Designing an antibody Fv against the putative copper chaperone CopZ from Gemella

Target, the putative copper chaperone CopZ from Gemella (possibly one domain of it): MKRFKIGGMGCTHCVRIIEETVSALDNVKSASVDFENKVLTVEYVEGEKVDEIIKAVEEIGYELTEI
Starting antibody Fv, heavy-chain and light-chain variable domains: VH: QVQLQESGPGLVKPSETLSLTCTVSGGSIKYVVLLWGWIRQPPGKGLEWIGSIDYKGDTLYNPSLKSRVTISVDTSKNQFSLKMNSMTAADTAVYYCARMLGLDFPDGSGYYFVVIPYWGQGTLVTVSS VL: QSALTQPPSVSGAPGQRVAISCTGSSANIGDENDVHWYQQLPRTAPKLLIYGDGSRQSGVPDRFSGSQSGTSASLVITGLQPEDEADYFCQSFDTSLGALVFGTGTKVTVL

Structure prediction before any mutation:
Amino acid sequence: MKRFKIGGMGCTHCVRIIEETVSALDNVKSASVDFENKVLTVEYVEGEKVDEIIKAVEEIGYELTEI
Amino acid sequence: QVQLQESGPGLVKPSETLSLTCTVSGGSIKYVVLLWGWIRQPPGKGLEWIGSIDYKGDTLYNPSLKSRVTISVDTSKNQFSLKMNSMTAADTAVYYCARMLGLDFPDGSGYYFVVIPYWGQGTLVTVSS
Amino acid sequence: QSALTQPPSVSGAPGQRVAISCTGSSANIGDENDVHWYQQLPRTAPKLLIYGDGSRQSGVPDRFSGSQSGTSASLVITGLQPEDEADYFCQSFDTSLGALVFGTGTKVTVL
């Protein structure tokens, strides 16, 4: 399980945009965004996928920093 | 940053088919929340959405244009395209390609949230008799 | 074919506040149907200003704000500046039509 700080997220629908993007990645079991704290929590099926998650979220227009 | 560039002819004869391509740079086409859209604006008038396509190739079209519009995507080239048949003088407009963010309902019944953060520069298409 | 309704024009002196309304229906402005706002300067592509529940796009000054209530939305510009003279469009997704819809557009004039 990994946690990330989210930058550039300003609306409640942004929560679902990020969650759906990350949940669709290979080997991701679940993705959950805490809107109030601006935190993404990711559960993996296997291995570390930090670079793939950061890339995906940044390519759709948000910033992501591992905590 | 993501950049979008329209390419295609600026002049189309009445009754012929418009064909435009949008080249995407600085980002991938493949994410599930991305939609790739075409919007037009007749000179001095408002904006009209033409249609969009997702990364899987599923399309959504403006009902008033649907019978003559085809949108396609080539993910290997980071490109998507518009074809519009049976052009008339009323179709003279600036045509924009766009990268959009979209959410559909969890049951797959349709979109409810669509926003357009990135627009191409636009290309004027004139339909001249 | 439904368009969101906007006033054709609004005007204000530099430093003043202007507001632009966007009126729709329950099919296109509501709890799930966020209204987004675009600025279009002369001879340029539209630029996203406000999205979702009133969030500003990166690089947009904080004198721009958006709000939404019922089947209507509003864009407010405070401290109006000459460079704000442009066309402004609202936009949402109409779930009844299955279509992206734009407002009729508002020209902002700085006096």
């Amino acid at each position: 399980m990994k946690r990330f700080k989210i930058g550039g997220m300003g609306c409640t629908h942004c929560v679902r945009i990020i969650e759906e993007t990350v949940s669709a990645l290979d080997n991701v079991k679940s993705a959950s965004v805490d809107f109030e704290n601006k935190v993404l929590t990711v559960e993996y099926v296997e291995g570390e996928k930090v670079d793939e998650i950061i890339k995906a979220v940044e390519e759709i227009g948000y910033e992501l920093t591992e905590i | 940053q993501v950049q979008l560039q329209e390419s295609g002819p600026g002049l189309v004869k009445p009754s012929e088919t418009l064909s435009l391509t949008c080249t995407v740079s600085g980002g991938s086409i493949k994410y599930v929340v991305l939609l790739w859209g075409w919007i037009r604006q007749p000179p001095g008038k408002g904006l009209e959405w033409i249609g969009s396509i997702d990364y899987k190739g599923d399309t959504l079209y403006n009902p008033s244009l649907k019978s003559r519009v085809t949108i396609s995507v080539d993910t290997s080239k980071n490109q998507f395209s518009l074809k519009m048949n049976s052009m008339t003088a009323a179709d003279t407009a600036v045509y924009y390609c766009a990268r959009m963010l979209g959410l559909d309902f969890p049951d797959g019944s349709g979109y409810y949230f669509v926003v357009i953060p990135y627009w191409g520069q636009g290309t004027l298409v004139t339909v001249s008799s | 074919q439904s368009a969101l309704t906007q006033p054709p024009s609004v005007s204000g002196a530099p430093g003043q506040r202007v507001a632009i309304s966007c009126t729709g229906s329950s099919a296109n402005i509501g709890d799930e149907n966020d209204v987004h706002w675009y600025q279009q300067l002369p001879r340029t592509a539209p630029k996203l200003l406000i999205y979702g529940d009133g969030s500003r796009q990166s690089g947009v000054p904080d004198r721009f704000s958006g709000s939404q209530s019922g089947t209507s939305a509003s864009l407010v510009i405070t401290g109006l500046q000459p460079e704000d003279e442009a066309d402004y469009f609202c936009q949402s997704f109409d779930t009844s039509l299955g279509a992206l819809v734009f407002g009729t557009g508002t020209k902002v004039t700085v006096l």

CopZ proteins carry copper inside bacterial cells. The site on this one combines the loop at Gly8, Gly10 and Cys11, the helix running from Thr12 to Ala24, the helix face at Lys55, Ala56, Glu59 and Ile60, and the loop residues Gly61 and Tyr62. It is a mixed surface: greasy at Ile17 and Ile60, polar or charged at His13, Arg16, Glu20 and Glu59. The antibody's CDR-H1 lies over Ile17, Ala24 and the Glu59 region, CDR-H3 reaches from His13 to Glu59, and the light chain covers Gly10, Cys11, His13 and Cys14. Antibody residues are numbered sequentially along each chain. Structures and binding effects alike are computed from models, and no experiment has tested them. Each mutant is compared with the parent, the best design so far.

The first mutant carries two CDR-H3 mutations, heavy-chain Arg99Leu and Phe113Gln. In the parent, the Arg99 side chain hydrogen-bonds to the backbone of target Glu59, and Phe113 packs on target His13. Relative to the parent, the pair makes the predicted interaction with the target much weaker, so the parent stays. The model finds no reliable placement for either new residue. Leucine cannot replace arginine's hydrogen bond, and glutamine lacks phenylalanine's aromatic ring, but the two effects cannot be separated.

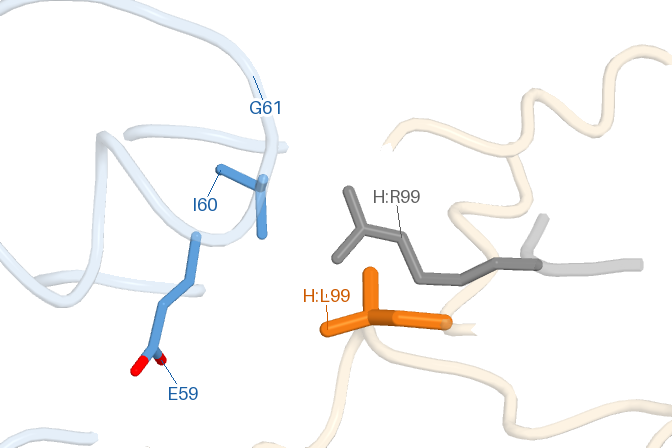
Heavy-chain Arg99Leu, old side chain gray and new one orange, with target Glu59, Ile60 and Gly61 in blue. Dashes in these pictures mark polar contacts in a single prediction; the discussion ignores those that don't recur across predictions.

The next mutant is heavy-chain Val33Pro, in CDR-H1. Val33 packs on target Ile17 and Ile60. The mutation is expected to weaken binding, and the parent is kept. No trustworthy pose emerges, so there are no new contacts to read. Proline restricts the backbone, which may disturb this loop.

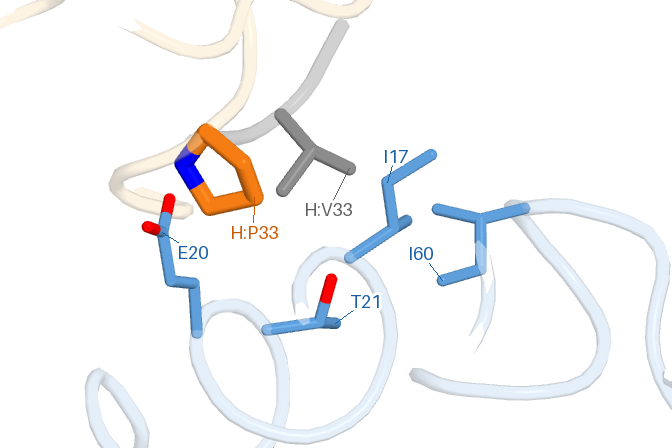
Heavy-chain Val33Pro beside target Ile17, Glu20, Thr21 and Ile60.

Heavy-chain Leu103Ile, in CDR-H3, is then combined with light-chain Gly52Val, in CDR-L2. Leu103 packs on target His13, Arg16 and Ile17, while Gly52 only grazes Cys11. The pair yields a binder that, compared to the parent, is predicted to grip the target less firmly, and neither mutation is kept. Ile103 still packs on Arg16 and Ile17 but no longer on His13. Val52 packs on Cys11, though neighboring light-chain Asp53 loses its own contact there, and heavy-chain Val32 gains packing on Glu20. Swapping one contact for another may explain the lack of benefit, but which mutation matters more is unclear.

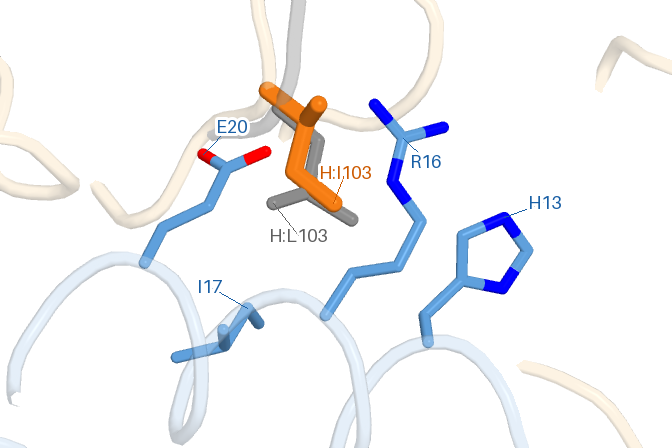
Heavy-chain Leu103Ile with target His13, Arg16, Ile17 and Glu20.

Heavy-chain Leu101Tyr changes a CDR-H3 residue that packs on target Ile17. This variant may well bind the target as tightly as the parent, by prediction, and it is not carried forward. Tyr101 packs on Ile17 and Ile60 and hydrogen-bonds to the backbone of Ile60, and the backbone of heavy-chain Asp104 gains a hydrogen bond to Arg16. The contacts look richer, yet they do not show why the predicted binding fails to follow.

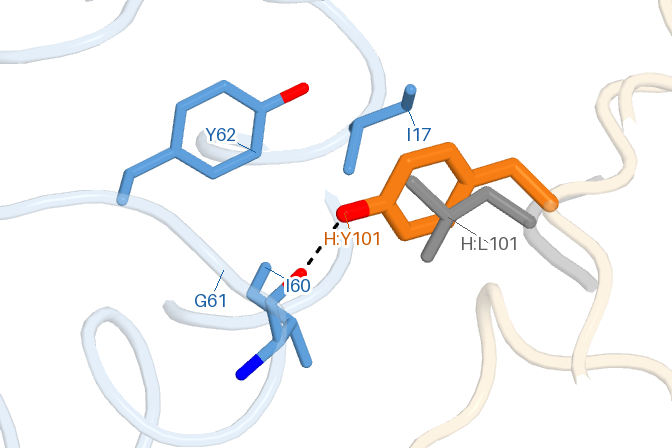
Heavy-chain Leu101Tyr with target Ile17, Ile60, Gly61 and Tyr62.

The following mutant joins heavy-chain Leu34Thr, in CDR-H1, to heavy-chain Leu101Gln, in CDR-H3. Leu34 packs on target Ile60 and Leu101 on Ile17. Relative to the parent, the two together make the modelled interaction much weaker, and the parent stands. Neither new side chain has a dependable position against the target. Both mutations put polar groups where greasy ones met isoleucines, a likely cost, though its division between them is unknown.

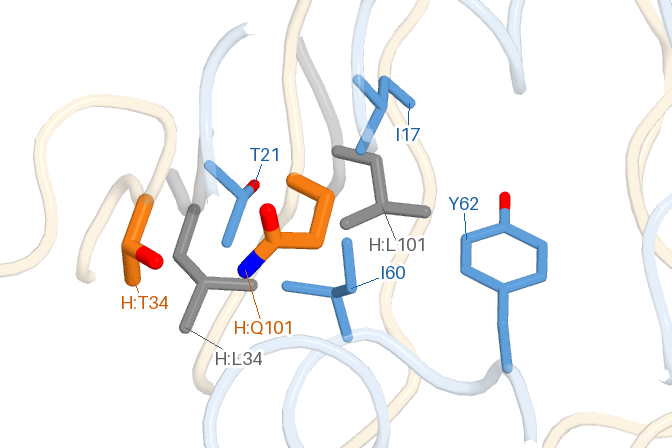
Heavy-chain Leu101Gln and Leu34Thr with target Ile17, Thr21, Ile60 and Tyr62.

Two CDR-H1 mutations come next, heavy-chain Tyr31Asn and Val33Tyr. Tyr31 packs on target Ala56, Glu59 and Ile60 and hydrogen-bonds to Glu59; Val33 packs on Ile17 and Ile60. The pair is expected to weaken binding severely, and the parent remains. The model gives no firm pose for the mutant. Asparagine lacks the tyrosine ring, and a bulky tyrosine may not fit in place of valine, but the pair does not show which change does the harm.

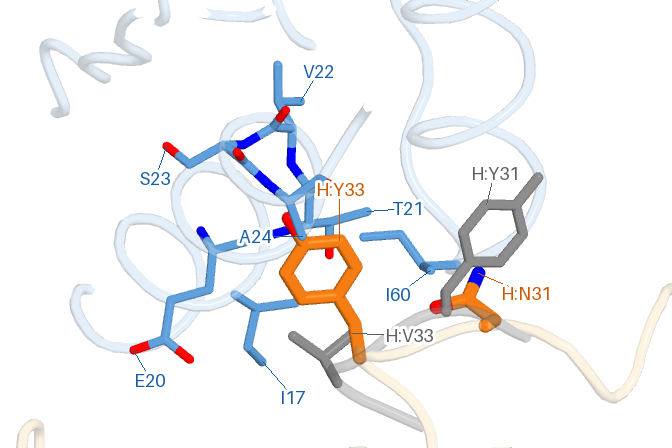
Heavy-chain Val33Tyr and Tyr31Asn, laid onto the earlier design's pose, near target Ile17, Glu20, Thr21, Val22, Ser23, Ala24 and Ile60.

Heavy-chain Asp104Glu and Pro106Lys both fall in CDR-H3. Asp104 lightly touches target Arg16 and Glu20, and Pro106 brushes Arg16. The double mutant yields a binder that, compared to the parent, is predicted to grip the target just as firmly; it is not adopted. The backbone of Glu104 now hydrogen-bonds to Arg16, and Lys106 packs on the same residue. Placing lysine beside arginine brings like charges together, which may offset the added contact.

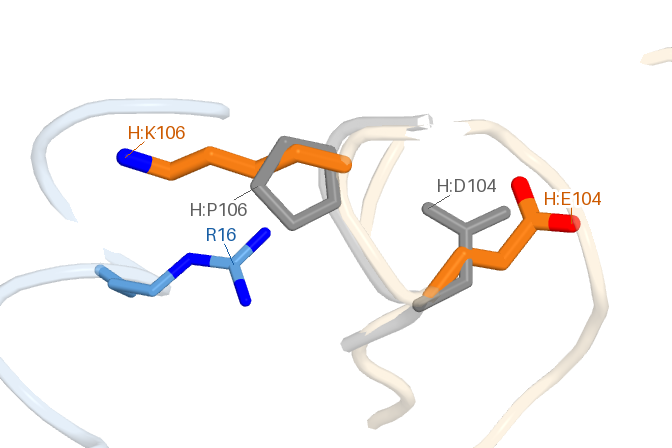
Heavy-chain Pro106Lys and Asp104Glu at target Arg16.

Heavy-chain Asp104Arg is paired with heavy-chain Phe113Trp, again in CDR-H3. Asp104 has only its light touch on target Arg16 and Glu20, and Phe113 packs on His13. Together they may well bind the target more tightly than the parent, according to the models, and this mutant becomes the new parent. Trp113 packs on His13 and Ile17 and hydrogen-bonds to His13, whereas Arg104 makes no steady contact. Tryptophan's larger aromatic surface plausibly helps, but the pair does not isolate its effect.

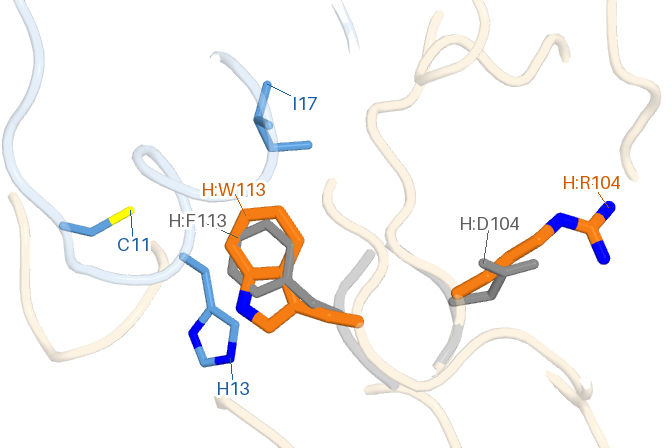
Heavy-chain Phe113Trp and Asp104Arg with target Cys11, His13 and Ile17.

On this parent, heavy-chain Tyr31Thr changes the CDR-H1 tyrosine that packs on target Ala56, Glu59 and Ile60 and hydrogen-bonds to Glu59. Relative to the parent, it makes the predicted interaction with the target weaker, so Tyr31 stays. Thr31 merely grazes Thr21. Heavy-chain Leu101 gains packing on Ile60, but light-chain Ser55 loses its hydrogen bond to the backbone of Cys11. The small threonine probably cannot replace the tyrosine's broad contact.

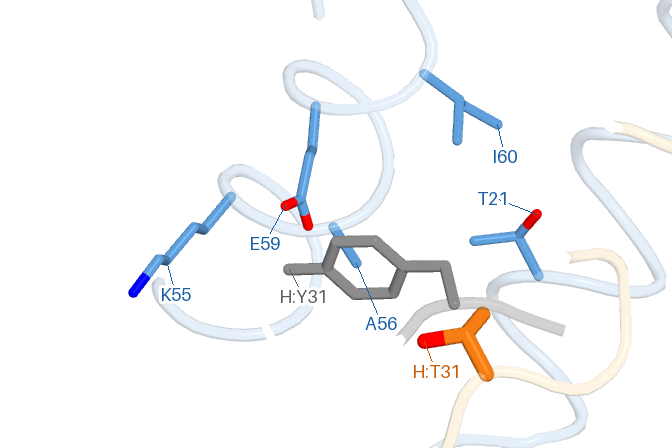
Heavy-chain Tyr31Thr with target Thr21, Lys55, Ala56, Glu59 and Ile60.

Light-chain Asp53Phe lies in CDR-L2, where Asp53 packs on target Cys11. The mutation is expected to leave binding as is, and the parent keeps its aspartate. Phe53 makes no lasting contact with the target. A larger aromatic side chain evidently need not find a partner here, and the contacts do not explain why losing the old one costs nothing.

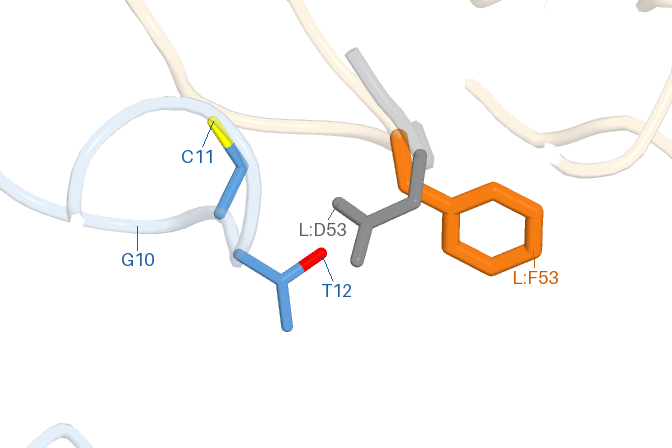
Light-chain Asp53Phe with target Gly10, Cys11 and Thr12.

Light-chain Tyr51Arg alters a framework residue that packs on target Cys11 and Cys14. It yields a binder that, compared to the parent, is predicted to grip the target less firmly, and it is dropped. Arg51 hydrogen-bonds to the backbone of Gly8, and light-chain Asp53 gains a hydrogen bond to the backbone of Cys11. In exchange, heavy-chain Tyr31 loses its hydrogen bond to Glu59, heavy-chain Val32 its packing on Ala24, and light-chain Glu32 its hydrogen bond to His13. A charged side chain is probably a poor stand-in for an aromatic ring against the cysteines.

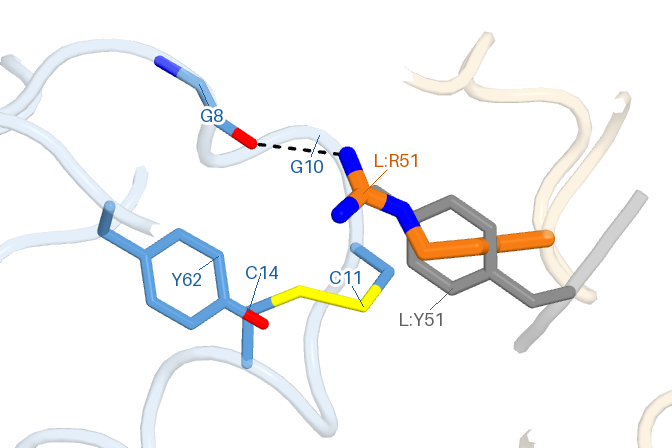
Light-chain Tyr51Arg with target Gly8, Gly10, Cys11, Cys14 and Tyr62.

Heavy-chain Val33Phe, in CDR-H1, is combined with heavy-chain Leu103Glu, in CDR-H3. In this parent Val33 packs on target Ile17, and Leu103 on His13, Arg16 and Ile17. The double mutant may well bind the target far less tightly than the parent, on the model's estimate, and the parent is unchanged. Neither replacement settles into a credible pose. Glutamate's charge is likely unwelcome against Ile17, but the larger phenylalanine could also contribute.

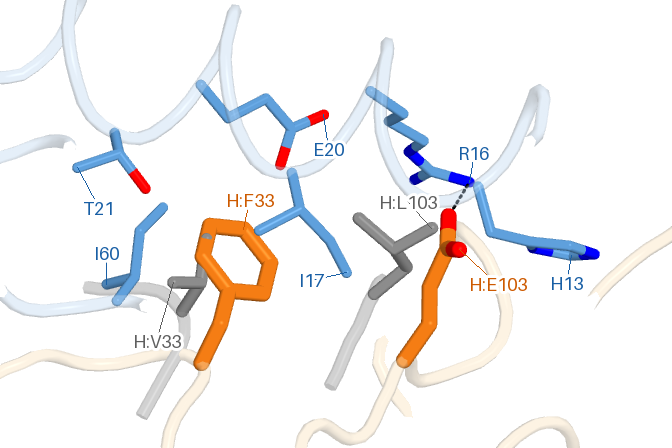
Heavy-chain Leu103Glu and Val33Phe with target His13, Arg16, Ile17, Glu20, Thr21 and Ile60.

Light-chain Ser55Ala, in CDR-L2, changes a serine that packs on target Gly10 and hydrogen-bonds to the backbone of Gly10 and Cys11. Relative to the parent, the mutation makes the predicted interaction with the target stronger, and it is carried forward. Ala55 keeps the packing on Gly10 but cannot make the side-chain hydrogen bonds. Elsewhere, heavy-chain Tyr112 packs on Arg16 and light-chain Asp53 hydrogen-bonds to Thr12. These gains may compensate, though the contacts do not settle the matter.

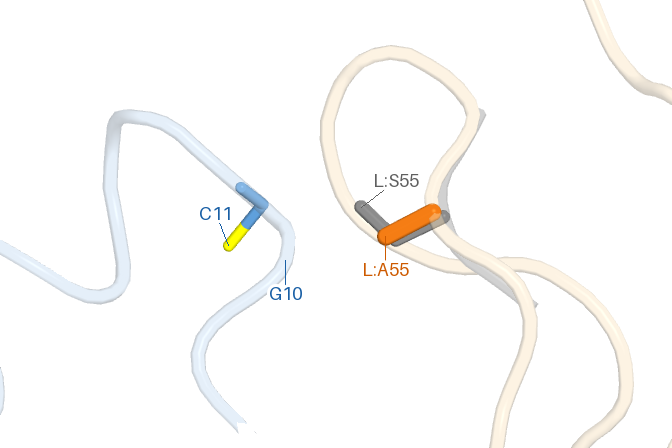
Light-chain Ser55Ala with target Gly10 and Cys11.

Heavy-chain Val33Pro returns, now with heavy-chain Tyr112Pro in CDR-H3. Val33 packs on target Ile17 and Ile60; Tyr112 packs on His13 and Arg16 and hydrogen-bonds to Arg16. The pair is expected to weaken binding greatly, so the parent stays. Pro33 does pack on Ile17, Thr21 and Ile60, but Pro112 has no steady contact. Heavy-chain Tyr31 loses its hydrogen bond to Glu59 and its packing on Ile60, and the Arg104 backbone loses its hydrogen bond to Arg16. Proline lacks tyrosine's aromatic ring and hydroxyl, a likely part of the loss.

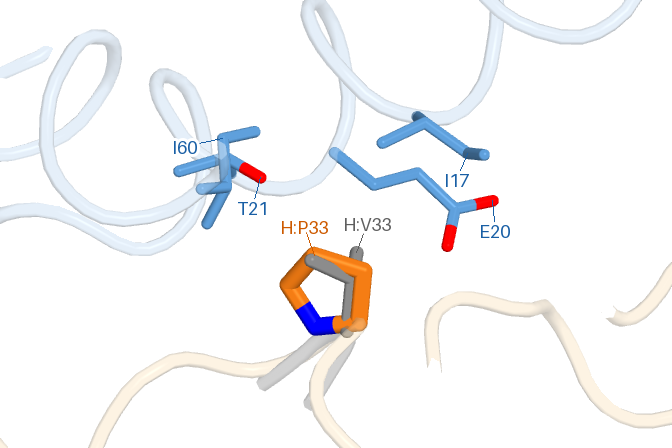
Heavy-chain Val33Pro in the later parent, with target Ile17, Glu20, Thr21 and Ile60.

Heavy-chain Leu101Tyr also returns, joined by heavy-chain Pro117Gln near the end of CDR-H3. Leu101 now lightly touches target Ile17, Ile60 and Tyr62, and Pro117 has no steady contact. The pair yields a binder that, compared to the parent, is predicted to grip the target much more firmly, and it becomes the parent. Tyr101 packs on all three residues and hydrogen-bonds to the backbone of Ile60, as does the Gln117 side chain. The heavy-chain Ser28 backbone bonds to Glu59, Tyr31 packs on Thr21, and Tyr112 bonds to His13 while losing its packing on Arg16. The added polar contacts probably help, but Gln117 was never tried alone.

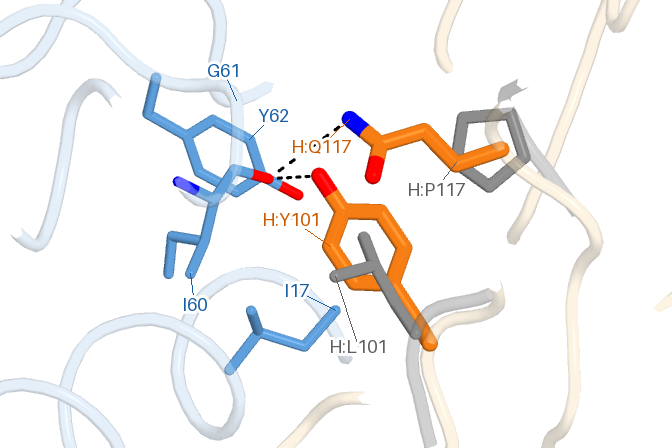
Heavy-chain Leu101Tyr and Pro117Gln with target Ile17, Ile60, Gly61 and Tyr62.

This last mutant is the best design overall, with a predicted affinity far above the start. It carries heavy-chain Leu101Tyr, Asp104Arg, Phe113Trp and Pro117Gln, and light-chain Ser55Ala.
Final antibody Fv: VH: QVQLQESGPGLVKPSETLSLTCTVSGGSIKYVVLLWGWIRQPPGKGLEWIGSIDYKGDTLYNPSLKSRVTISVDTSKNQFSLKMNSMTAADTAVYYCARMYGLRFPDGSGYYWVVIQYWGQGTLVTVSS VL: QSALTQPPSVSGAPGQRVAISCTGSSANIGDENDVHWYQQLPRTAPKLLIYGDGARQSGVPDRFSGSQSGTSASLVITGLQPEDEADYFCQSFDTSLGALVFGTGTKVTVL

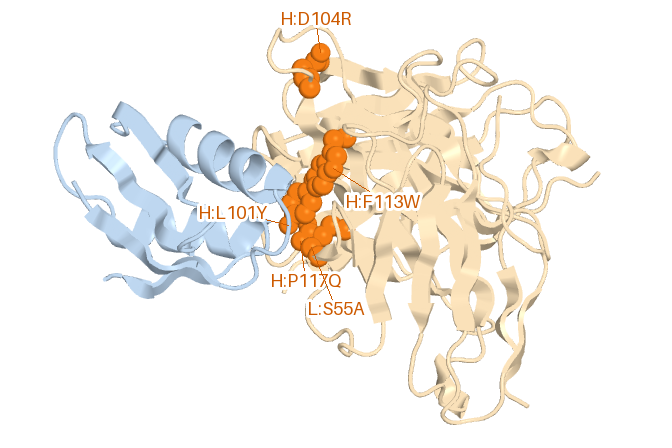
The whole final complex, target pale blue and binder pale orange, with side chains that differ from the start as orange spheres.

The predictions favor a binder that pairs greasy and aromatic packing on Ile17 and Ile60 with hydrogen bonds around them. In heavy-chain CDR-H1, Tyr31 serves the Glu59 and Ile60 face, and threonine there is predicted to be worse. Val33 suits Ile17 and Ile60: proline alone weakens predicted binding, while tyrosine and phenylalanine fail only in company with other mutations. In CDR-H3, position 101 favors tyrosine, neutral alone in the starting design but part of a large predicted gain beside Gln117. Leu103 is best left greasy, and position 113 appears to want a large aromatic that can also bond to His13, though neither was tested alone. Arg99 and Tyr112 make polar contacts worth keeping, with the same caution. In the light chain, Tyr51 should stay aromatic over Cys11 and Cys14, a small alanine at 55 is favored beside Gly10, and position 53 tolerates change. The main things to avoid are polar or charged side chains facing the isoleucines, loss of the aromatic anchors, and proline at heavy-chain position 33.